The target was acireductone dioxygenase (Fe(2+)-requiring) from bacteria, a metal-dependent enzyme of methionine salvage; the sequence modelled may be one domain of it. The structures and binding effects described here were all calculated; none was measured in the laboratory.

Target sequence: MISAYRTQIDKLMTEHGYVTVDVISLNSDHPQKAELRAKFLEEHRHGEDEVRFFVAGRGLFTLHIEDYVYAVLCEKNDLISVPAGTRHWFDMGENPHFVAIRLFNNPEGWVANFTGEDIAGRFPRLED

The starting design was a minibinder of 93 residues.

Starting binder sequence: MEEFRINILFPDKEFLKRMYKLTKKEAKKKEKNPKAHSLIKIIIVEEEDLGPIRRFTALVFLEDGTIFKQTVVYNKKTKKIVVNLEKLPKKYK

Co-folded model of the target and the binder:
């Protein structure tokens, strides 16, 4: 999977300083899908860019910028970058199906800072 | 490489800020109630990459239930962004 996209990934890593890459994959038979969905639906931010390249399936990224909320449906071949410090959440849906390449600019991984706000409940879910 | 085209959605913070400002400006022209603008959600429903031109279609939801169909045209060479809003019936949702 990653090797098929290596040239494009290498270009992104060089241009933006990303140093590690991995793959996240979930489907509807994942035993912890409800727990993961609830966690990703909590509004949070990172000190680092959150970069996801979707190679299969779909997911809904929602970005909270000032007093606007941008809901972005990501599908195959979509690259989304949530700039560092941007409040956001992600909805994989009740029956998740996606494969995404994750790119990181921190070799030790990445840490979510949750806002504690229950704002995501006021906005559309993936199924909507 | 040609088999793996990447569609870049919101590639940087500057684009997001410009989109926000233009959308807010257009929405305030078409909906004057200040209470409608306290928290605005925008759902992108379609995106097309047409070479130098990129087009977005989105639904814009104001807090009072007002709904716009948003069309955004972005010229990658000139960096010009054009935003148009068309008011939709509230039953659309």

In the modelled complex, the binder met the target with two strands, its first helix and the loops beside them. In the second strand, binder residues I40, I42 and I44 formed backbone hydrogen bonds with target residues D67, V69 and A71. In the first strand, binder N7 paired in the same way with target L79. Binder helix residues L16, Y20, T23 and K24 lay over target residues I65 to Y70 and P83, with Y20 and K24 both engaging the acidic D67. Binder loop residues L9, F10 and L39 added apolar contacts. The target surface was thus largely apolar and aromatic, with acidic residues at E66 and D67. Each mutant below was compared with the parent, the best design at that point.

The first mutant carried the substitution Y20G in the first helix. In the parent, Y20 packed against target residues E66, D67 and Y68 and hydrogen-bonded to D67, and its backbone bonded to Y70. The binder carrying Y20G was predicted to underperform the parent by a wide margin, so the parent was kept. G20 had no reliably modelled placement. Glycine has no side chain to replace the tyrosine ring or its hydroxyl, which probably accounts for the loss.

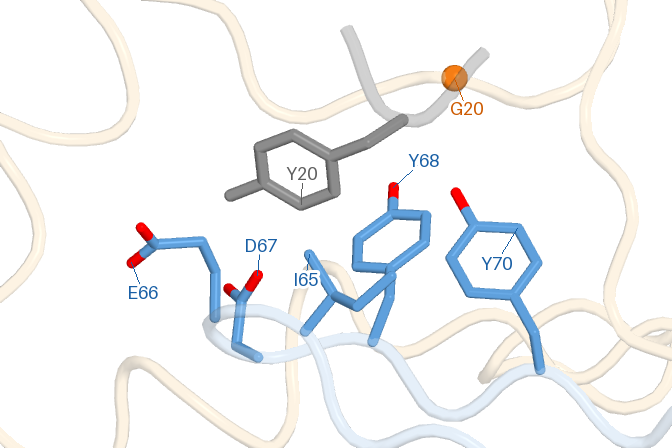
Close-up of Y20G, with the old side chain in gray, the new one in orange and target residues I65, E66, D67, Y68 and Y70 in blue. Dashes in these pictures mark polar contacts in a single prediction; the text goes by what most predictions agree on, which may be fewer bonds.

The next mutant tested Y20N at the same helix position, again replacing the tyrosine that lay over E66, D67 and Y68 of the target. Y20N was expected to weaken the complex, plainly though less drastically than Y20G, and the parent was retained. N20 could not be placed with confidence either. Asparagine is polar and can hydrogen-bond, but it has no aromatic ring, and the lost ring packing is the likelier cause.

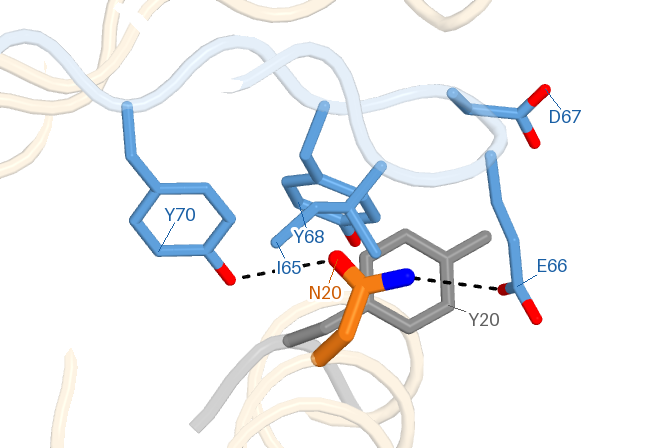
Close-up of Y20N, with target residues I65, E66, D67, Y68 and Y70.

Two substitutions were then made together, R5S and K24H. Binder R5, in the loop before the first strand, came only marginally near target N77. Binder K24, in the first helix, formed a salt bridge with D67, packed on Y68 and bonded to Y68 through its backbone. The target was predicted to associate with the double mutant about as readily as with the parent, which was left unchanged. H24 gave up the salt bridge but kept its packing and backbone bond at Y68 and added a side-chain hydrogen bond there. Y20 lost its hydrogen bond to D67, while N7 gained one to D78. These exchanges may have offset one another, though the pair does not show what either substitution did alone.

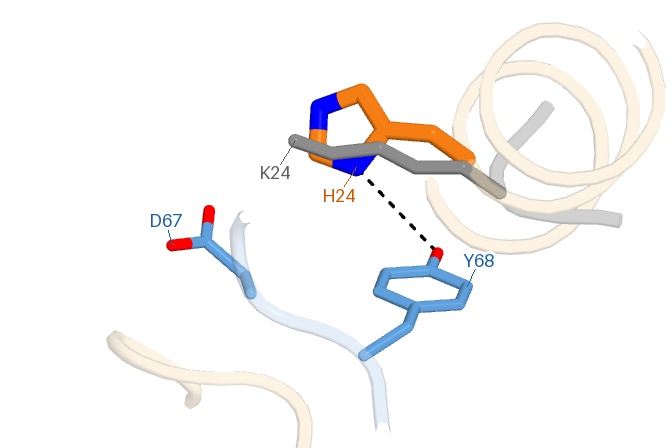
Close-up of K24H, with target residues D67 and Y68.

The substitution I44A shortened a side chain in the second strand, where I44 of the parent held a backbone hydrogen bond with target A71. The I44A variant showed essentially unchanged predicted binding, and the parent was not replaced. A44 had no lasting contact with the target, and the backbone bond between I40 and D67 was also lost. Elsewhere, L39 shifted from D67 onto V69 and P124, and I40 reached Y70. The new apolar contacts may have compensated for those lost.

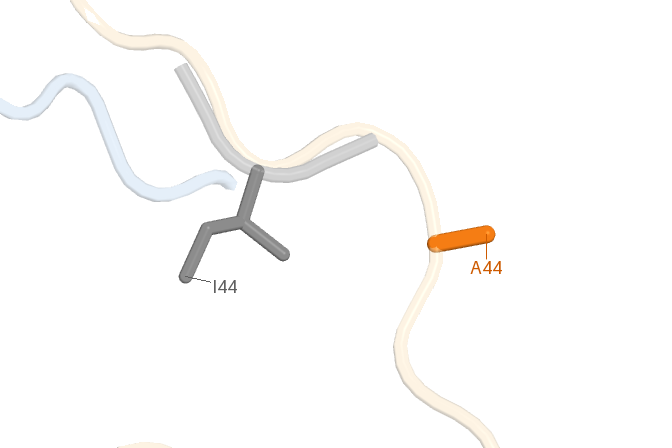
Close-up of I44A; no target residue is close enough to be drawn.

In the L39D mutant, an acid replaced a leucine in the loop leading into the second strand. L39 had packed on target residues D67, I119, R122 and F123. The binder carrying L39D was predicted to perform about as well as the parent, which therefore stood. D39 formed a salt bridge with R122 in place of the leucine's apolar packing, and N7 gained a hydrogen bond to D78. The attraction between opposite charges plausibly made up for the lost packing.

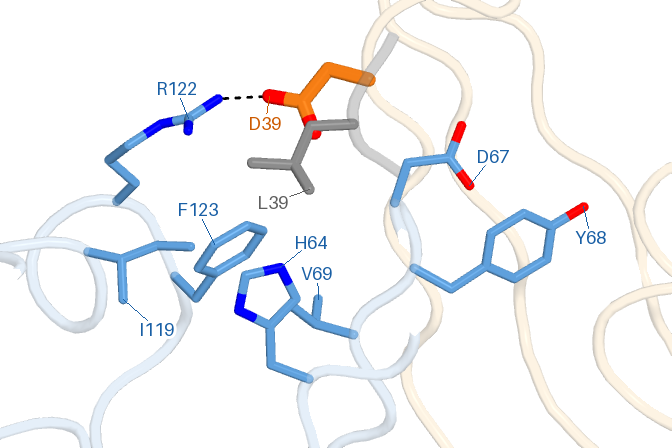
Close-up of L39D, with target residues H64, D67, Y68, V69, I119, R122 and F123.

I40Y placed a large aromatic residue at the start of the second strand. I40 of the parent packed on target Y68 and formed backbone hydrogen bonds with D67 and V69. I40Y was expected to weaken the complex with the target, and the parent was kept. The modelled position of Y40 was not dependable, so its contacts could not be read. Tyrosine is much larger than isoleucine, and its bulk may have been hard to fit at this paired position.

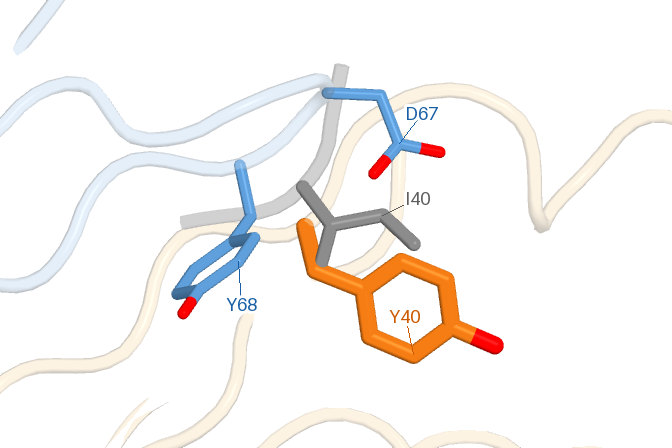
Close-up of I40Y, with target residues D67 and Y68.

M19D introduced a negative charge in the first helix. M19 had made only slight contact with target Y70. The target was predicted to associate far less readily with this mutant, and the parent was retained. The model offered no trustworthy position for D19. The few contacts of M19 do not by themselves explain so large a loss; a charged residue in mostly apolar surroundings is one possible cause.

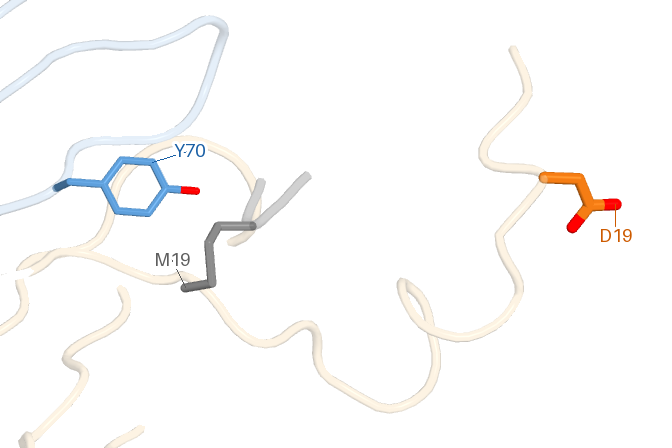
Close-up of M19D, with target residue Y70.

The L39F mutant returned to the loop before the second strand, exchanging the leucine that touched D67, I119, R122 and F123 for a larger, aromatic residue. The L39F variant showed about the same predicted binding as the parent, which was not replaced. F39 packed on D67 alone, and neighbouring K41 lost its contact with V69. Since L39D had also left the prediction level, this loop position seems able to accept quite different side chains.

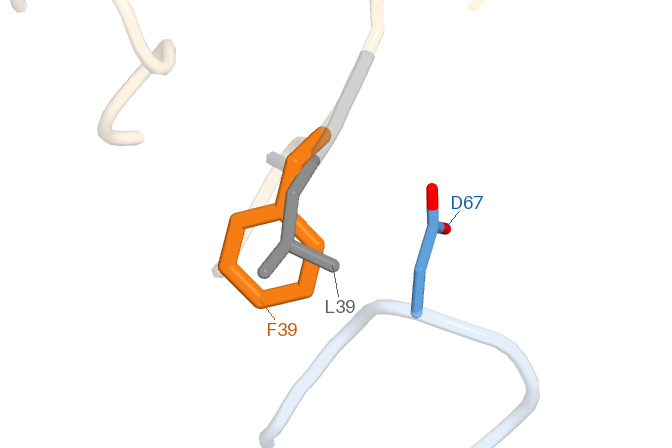
Close-up of L39F, with target residue D67.

N7E changed the first-strand residue whose backbone paired with target L79. The binder carrying N7E was predicted to underperform the parent, so the substitution was not carried forward. E7 had no well-defined placement. Glutamate brings a negative charge close to target D78, and repulsion between the two acids may have contributed.

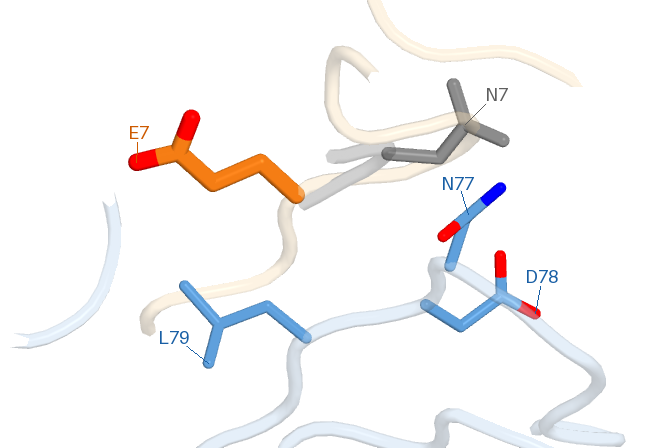
Close-up of N7E, with target residues N77, D78 and L79.

K41Y replaced a lysine in the second strand that had packed on target residues V69 and F123. K41Y was expected to strengthen the complex greatly, and this mutant became the new parent. Y41 kept both earlier contacts and extended over A71 and P124. An aromatic ring probably suits this apolar patch better than a flexible, charged lysine chain.

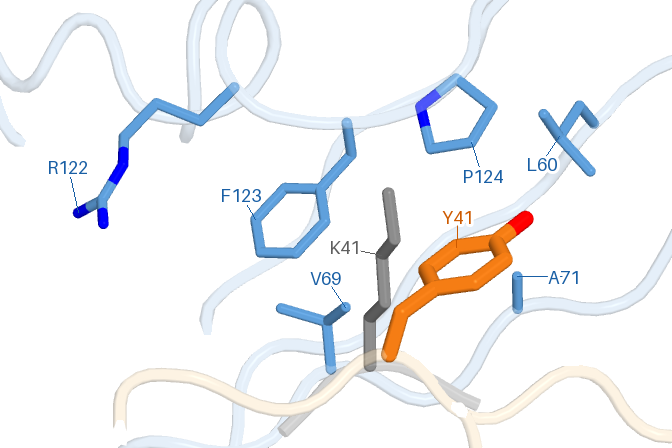
Close-up of K41Y, with target residues L60, V69, A71, R122, F123 and P124.

Onto that parent, E2Q and T23E were introduced together. Binder E2, in the N-terminal loop, had no lasting target contact. T23, in the first helix, packed on Y68 and hydrogen-bonded to Y70. The target was predicted to associate more readily with the double mutant, which became the parent in turn. Q2 still had no lasting contact. E23 kept the hydrogen bond to Y70, packed on that residue and gained a backbone bond to Y68, although L16 lost contact with T86 and I43 with A71. The longer side chain of E23 may have helped, but the two substitutions were not separated.

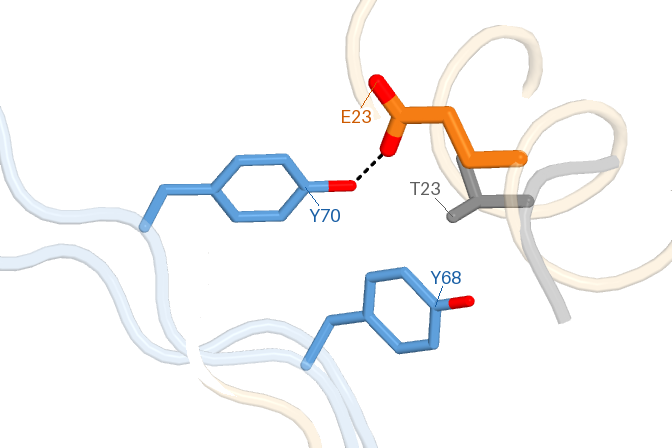
Close-up of T23E, with target residues Y68 and Y70.

I40V trimmed the second-strand residue that packed on Y68 and paired with D67 and V69. The I40V variant showed improved predicted binding and was adopted as the parent. V40 preserved all of those contacts. Elsewhere, the K13 side chain gained a hydrogen bond to the backbone of G85 but came near the like-charged R45, and K24 lost its backbone bond to Y68. Valine is smaller than isoleucine and also favors strands, so a compact residue may fit here better than the bulky tyrosine tried earlier.

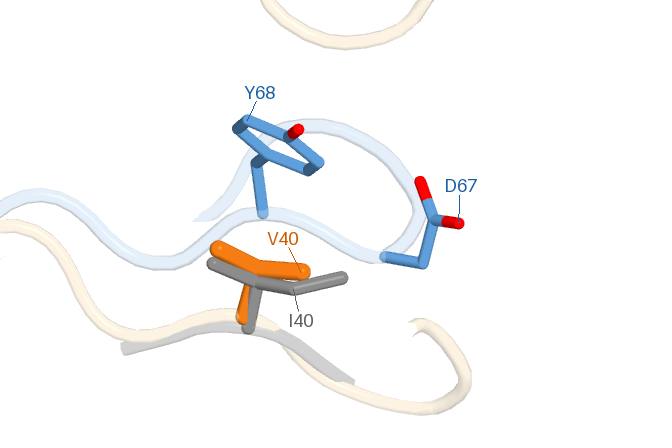
Close-up of I40V, with target residues D67 and Y68.

E3D shortened an acidic side chain in the N-terminal loop, where E3 of the parent formed a salt bridge with target K11. The binder carrying E3D was predicted to match the parent closely, and the parent was left as it was. D3 had no lasting target contact, and K13 moved away from both R45 and G85. The shorter aspartate probably could not reach K11, yet the lost salt bridge had little predicted effect, perhaps because K13 also escaped its like-charged neighbour.

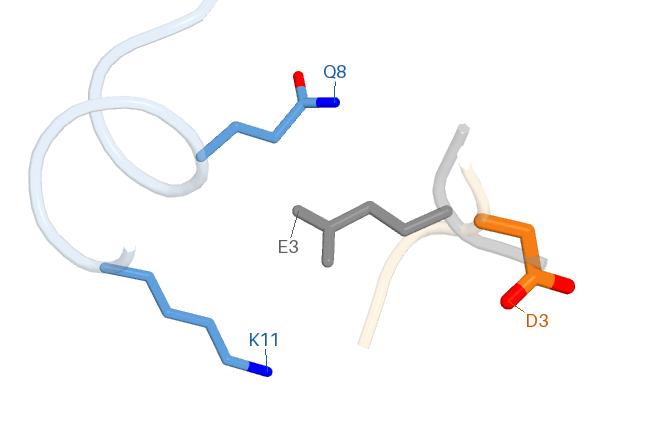
Close-up of E3D, with target residues Q8 and K11.

R5K and Y20T were made together. In the current parent, R5 packed on E75, N77 and D78, formed salt bridges with both acids and paired through its backbone with N77. Y20 packed on I65, E66, D67 and Y68 and hydrogen-bonded to D67. The R5K and Y20T pair was expected to weaken the complex severely, and the parent was kept. Neither new residue had a dependable placement. Threonine, like glycine and asparagine before it, lacks the tyrosine ring, which may explain part of the loss; the share due to R5K is unknown.

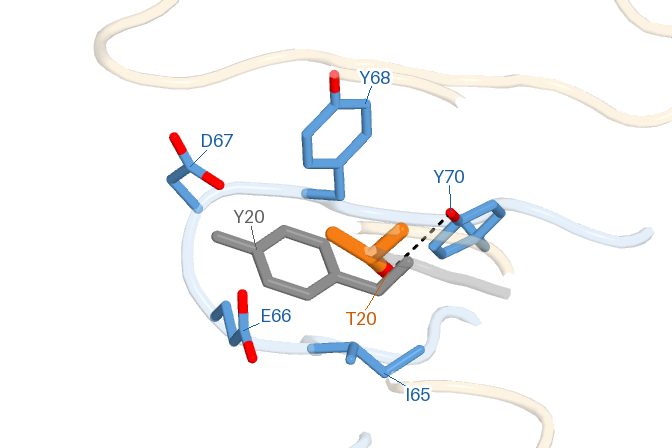
Close-up of Y20T, with target residues I65, E66, D67, Y68 and Y70.

R5K was next combined with L39G. R5 again held E75, N77 and D78, and L39 packed on D67 and F123. The target was predicted to associate far less readily with this mutant, and the parent was retained. K5 came only slightly near N77, and G39 only slightly near D67 and F123. The E3 salt bridge with K11 and the I6 backbone bond to D78 were lost as well, although I6 gained packing on Q8 and F53. Lysine keeps the positive charge of arginine, so charge alone does not explain the result, and the two substitutions cannot be told apart.

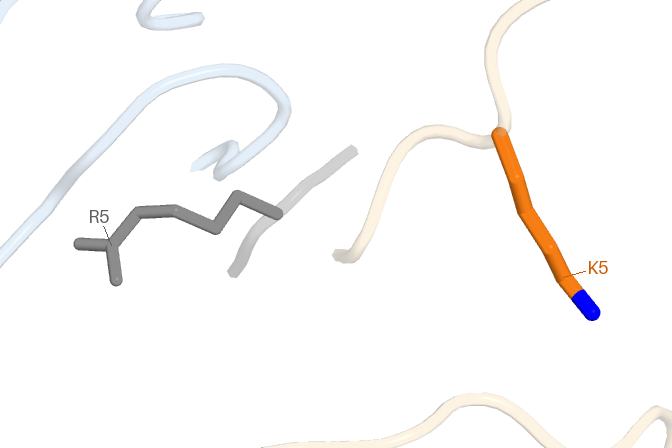
Close-up of R5K; no target residue is close enough to be drawn.

F10E and I44M were also introduced as a pair. F10, in the loop between the first strand and the helix, packed on L63 and P83 and bonded to S81 through its backbone. I44, in the second strand, packed on V72 and paired with A71. The double mutant showed strongly reduced predicted binding, and the parent was kept. Neither E10 nor M44 could be placed reliably. A charged glutamate in place of an apolar ring is a plausible cause, but the contribution of I44M was not isolated.

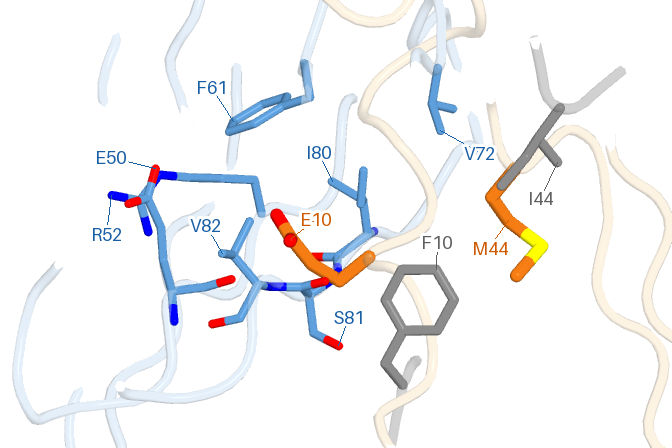
Close-up of F10E and I44M, with target residues E50, R52, F61, V72, I80, S81 and V82.

The best design overall was therefore the parent that emerged from I40V. It carried E2Q, T23E, I40V and K41Y and was predicted to bind far better than the starting design.

Final binder sequence: MQEFRINILFPDKEFLKRMYKLEKKEAKKKEKNPKAHSLVYIIIVEEEDLGPIRRFTALVFLEDGTIFKQTVVYNKKTKKIVVNLEKLPKKYK

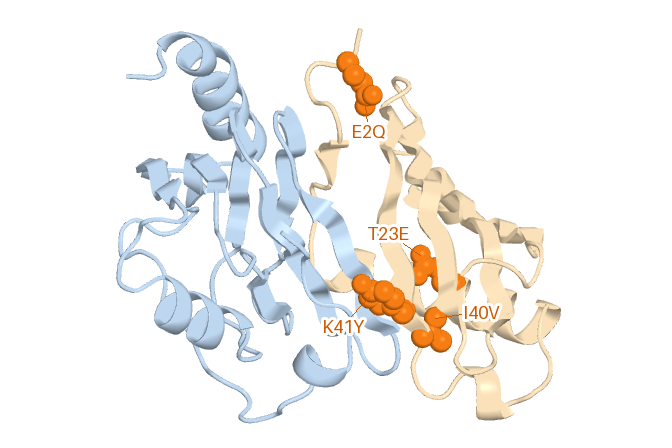
The whole final complex, with the target in pale blue, the binder in pale orange and the side chains that differ from the start as orange spheres.

In this model, the interface rested on the two binder strands, the first helix and the loops next to them. The clearest preference was at position 41, where the predictions favored an aromatic tyrosine over lysine, against V69, A71, F123 and P124 of the target. At position 40 they favored compact valine over isoleucine and disfavored bulky tyrosine, with the backbone pairing to D67 and V69 kept. Position 20 called for tyrosine, which offers both a ring for I65 to Y68 and a hydrogen bond to D67; glycine and asparagine each lowered the prediction, and threonine did so alongside R5K. Glutamate at position 23 was favorable beside Y70, though only in company with E2Q.

Other positions were more permissive. Position 39 accepted leucine, aspartate or phenylalanine about equally, while glycine appeared only in a failing pair. Alanine at position 44 and aspartate at position 3 cost little, and histidine at position 24 was tolerated together with R5S. Arginine at position 5 made salt bridges with E75 and D78 in the final design, but its value remains uncertain: R5S was tolerated beside K24H in the starting design, and R5K was tested later only in pairs that did poorly.

The predictions advise against acids at positions 7 and 19, and probably at position 10, where apolar phenylalanine faced L63 and P83; that last caution comes from a paired change. Overall, they favor a binder that keeps its strand pairing, covers the apolar and aromatic surface with well-fitted side chains, and places polar groups where D67 and Y70 can meet them.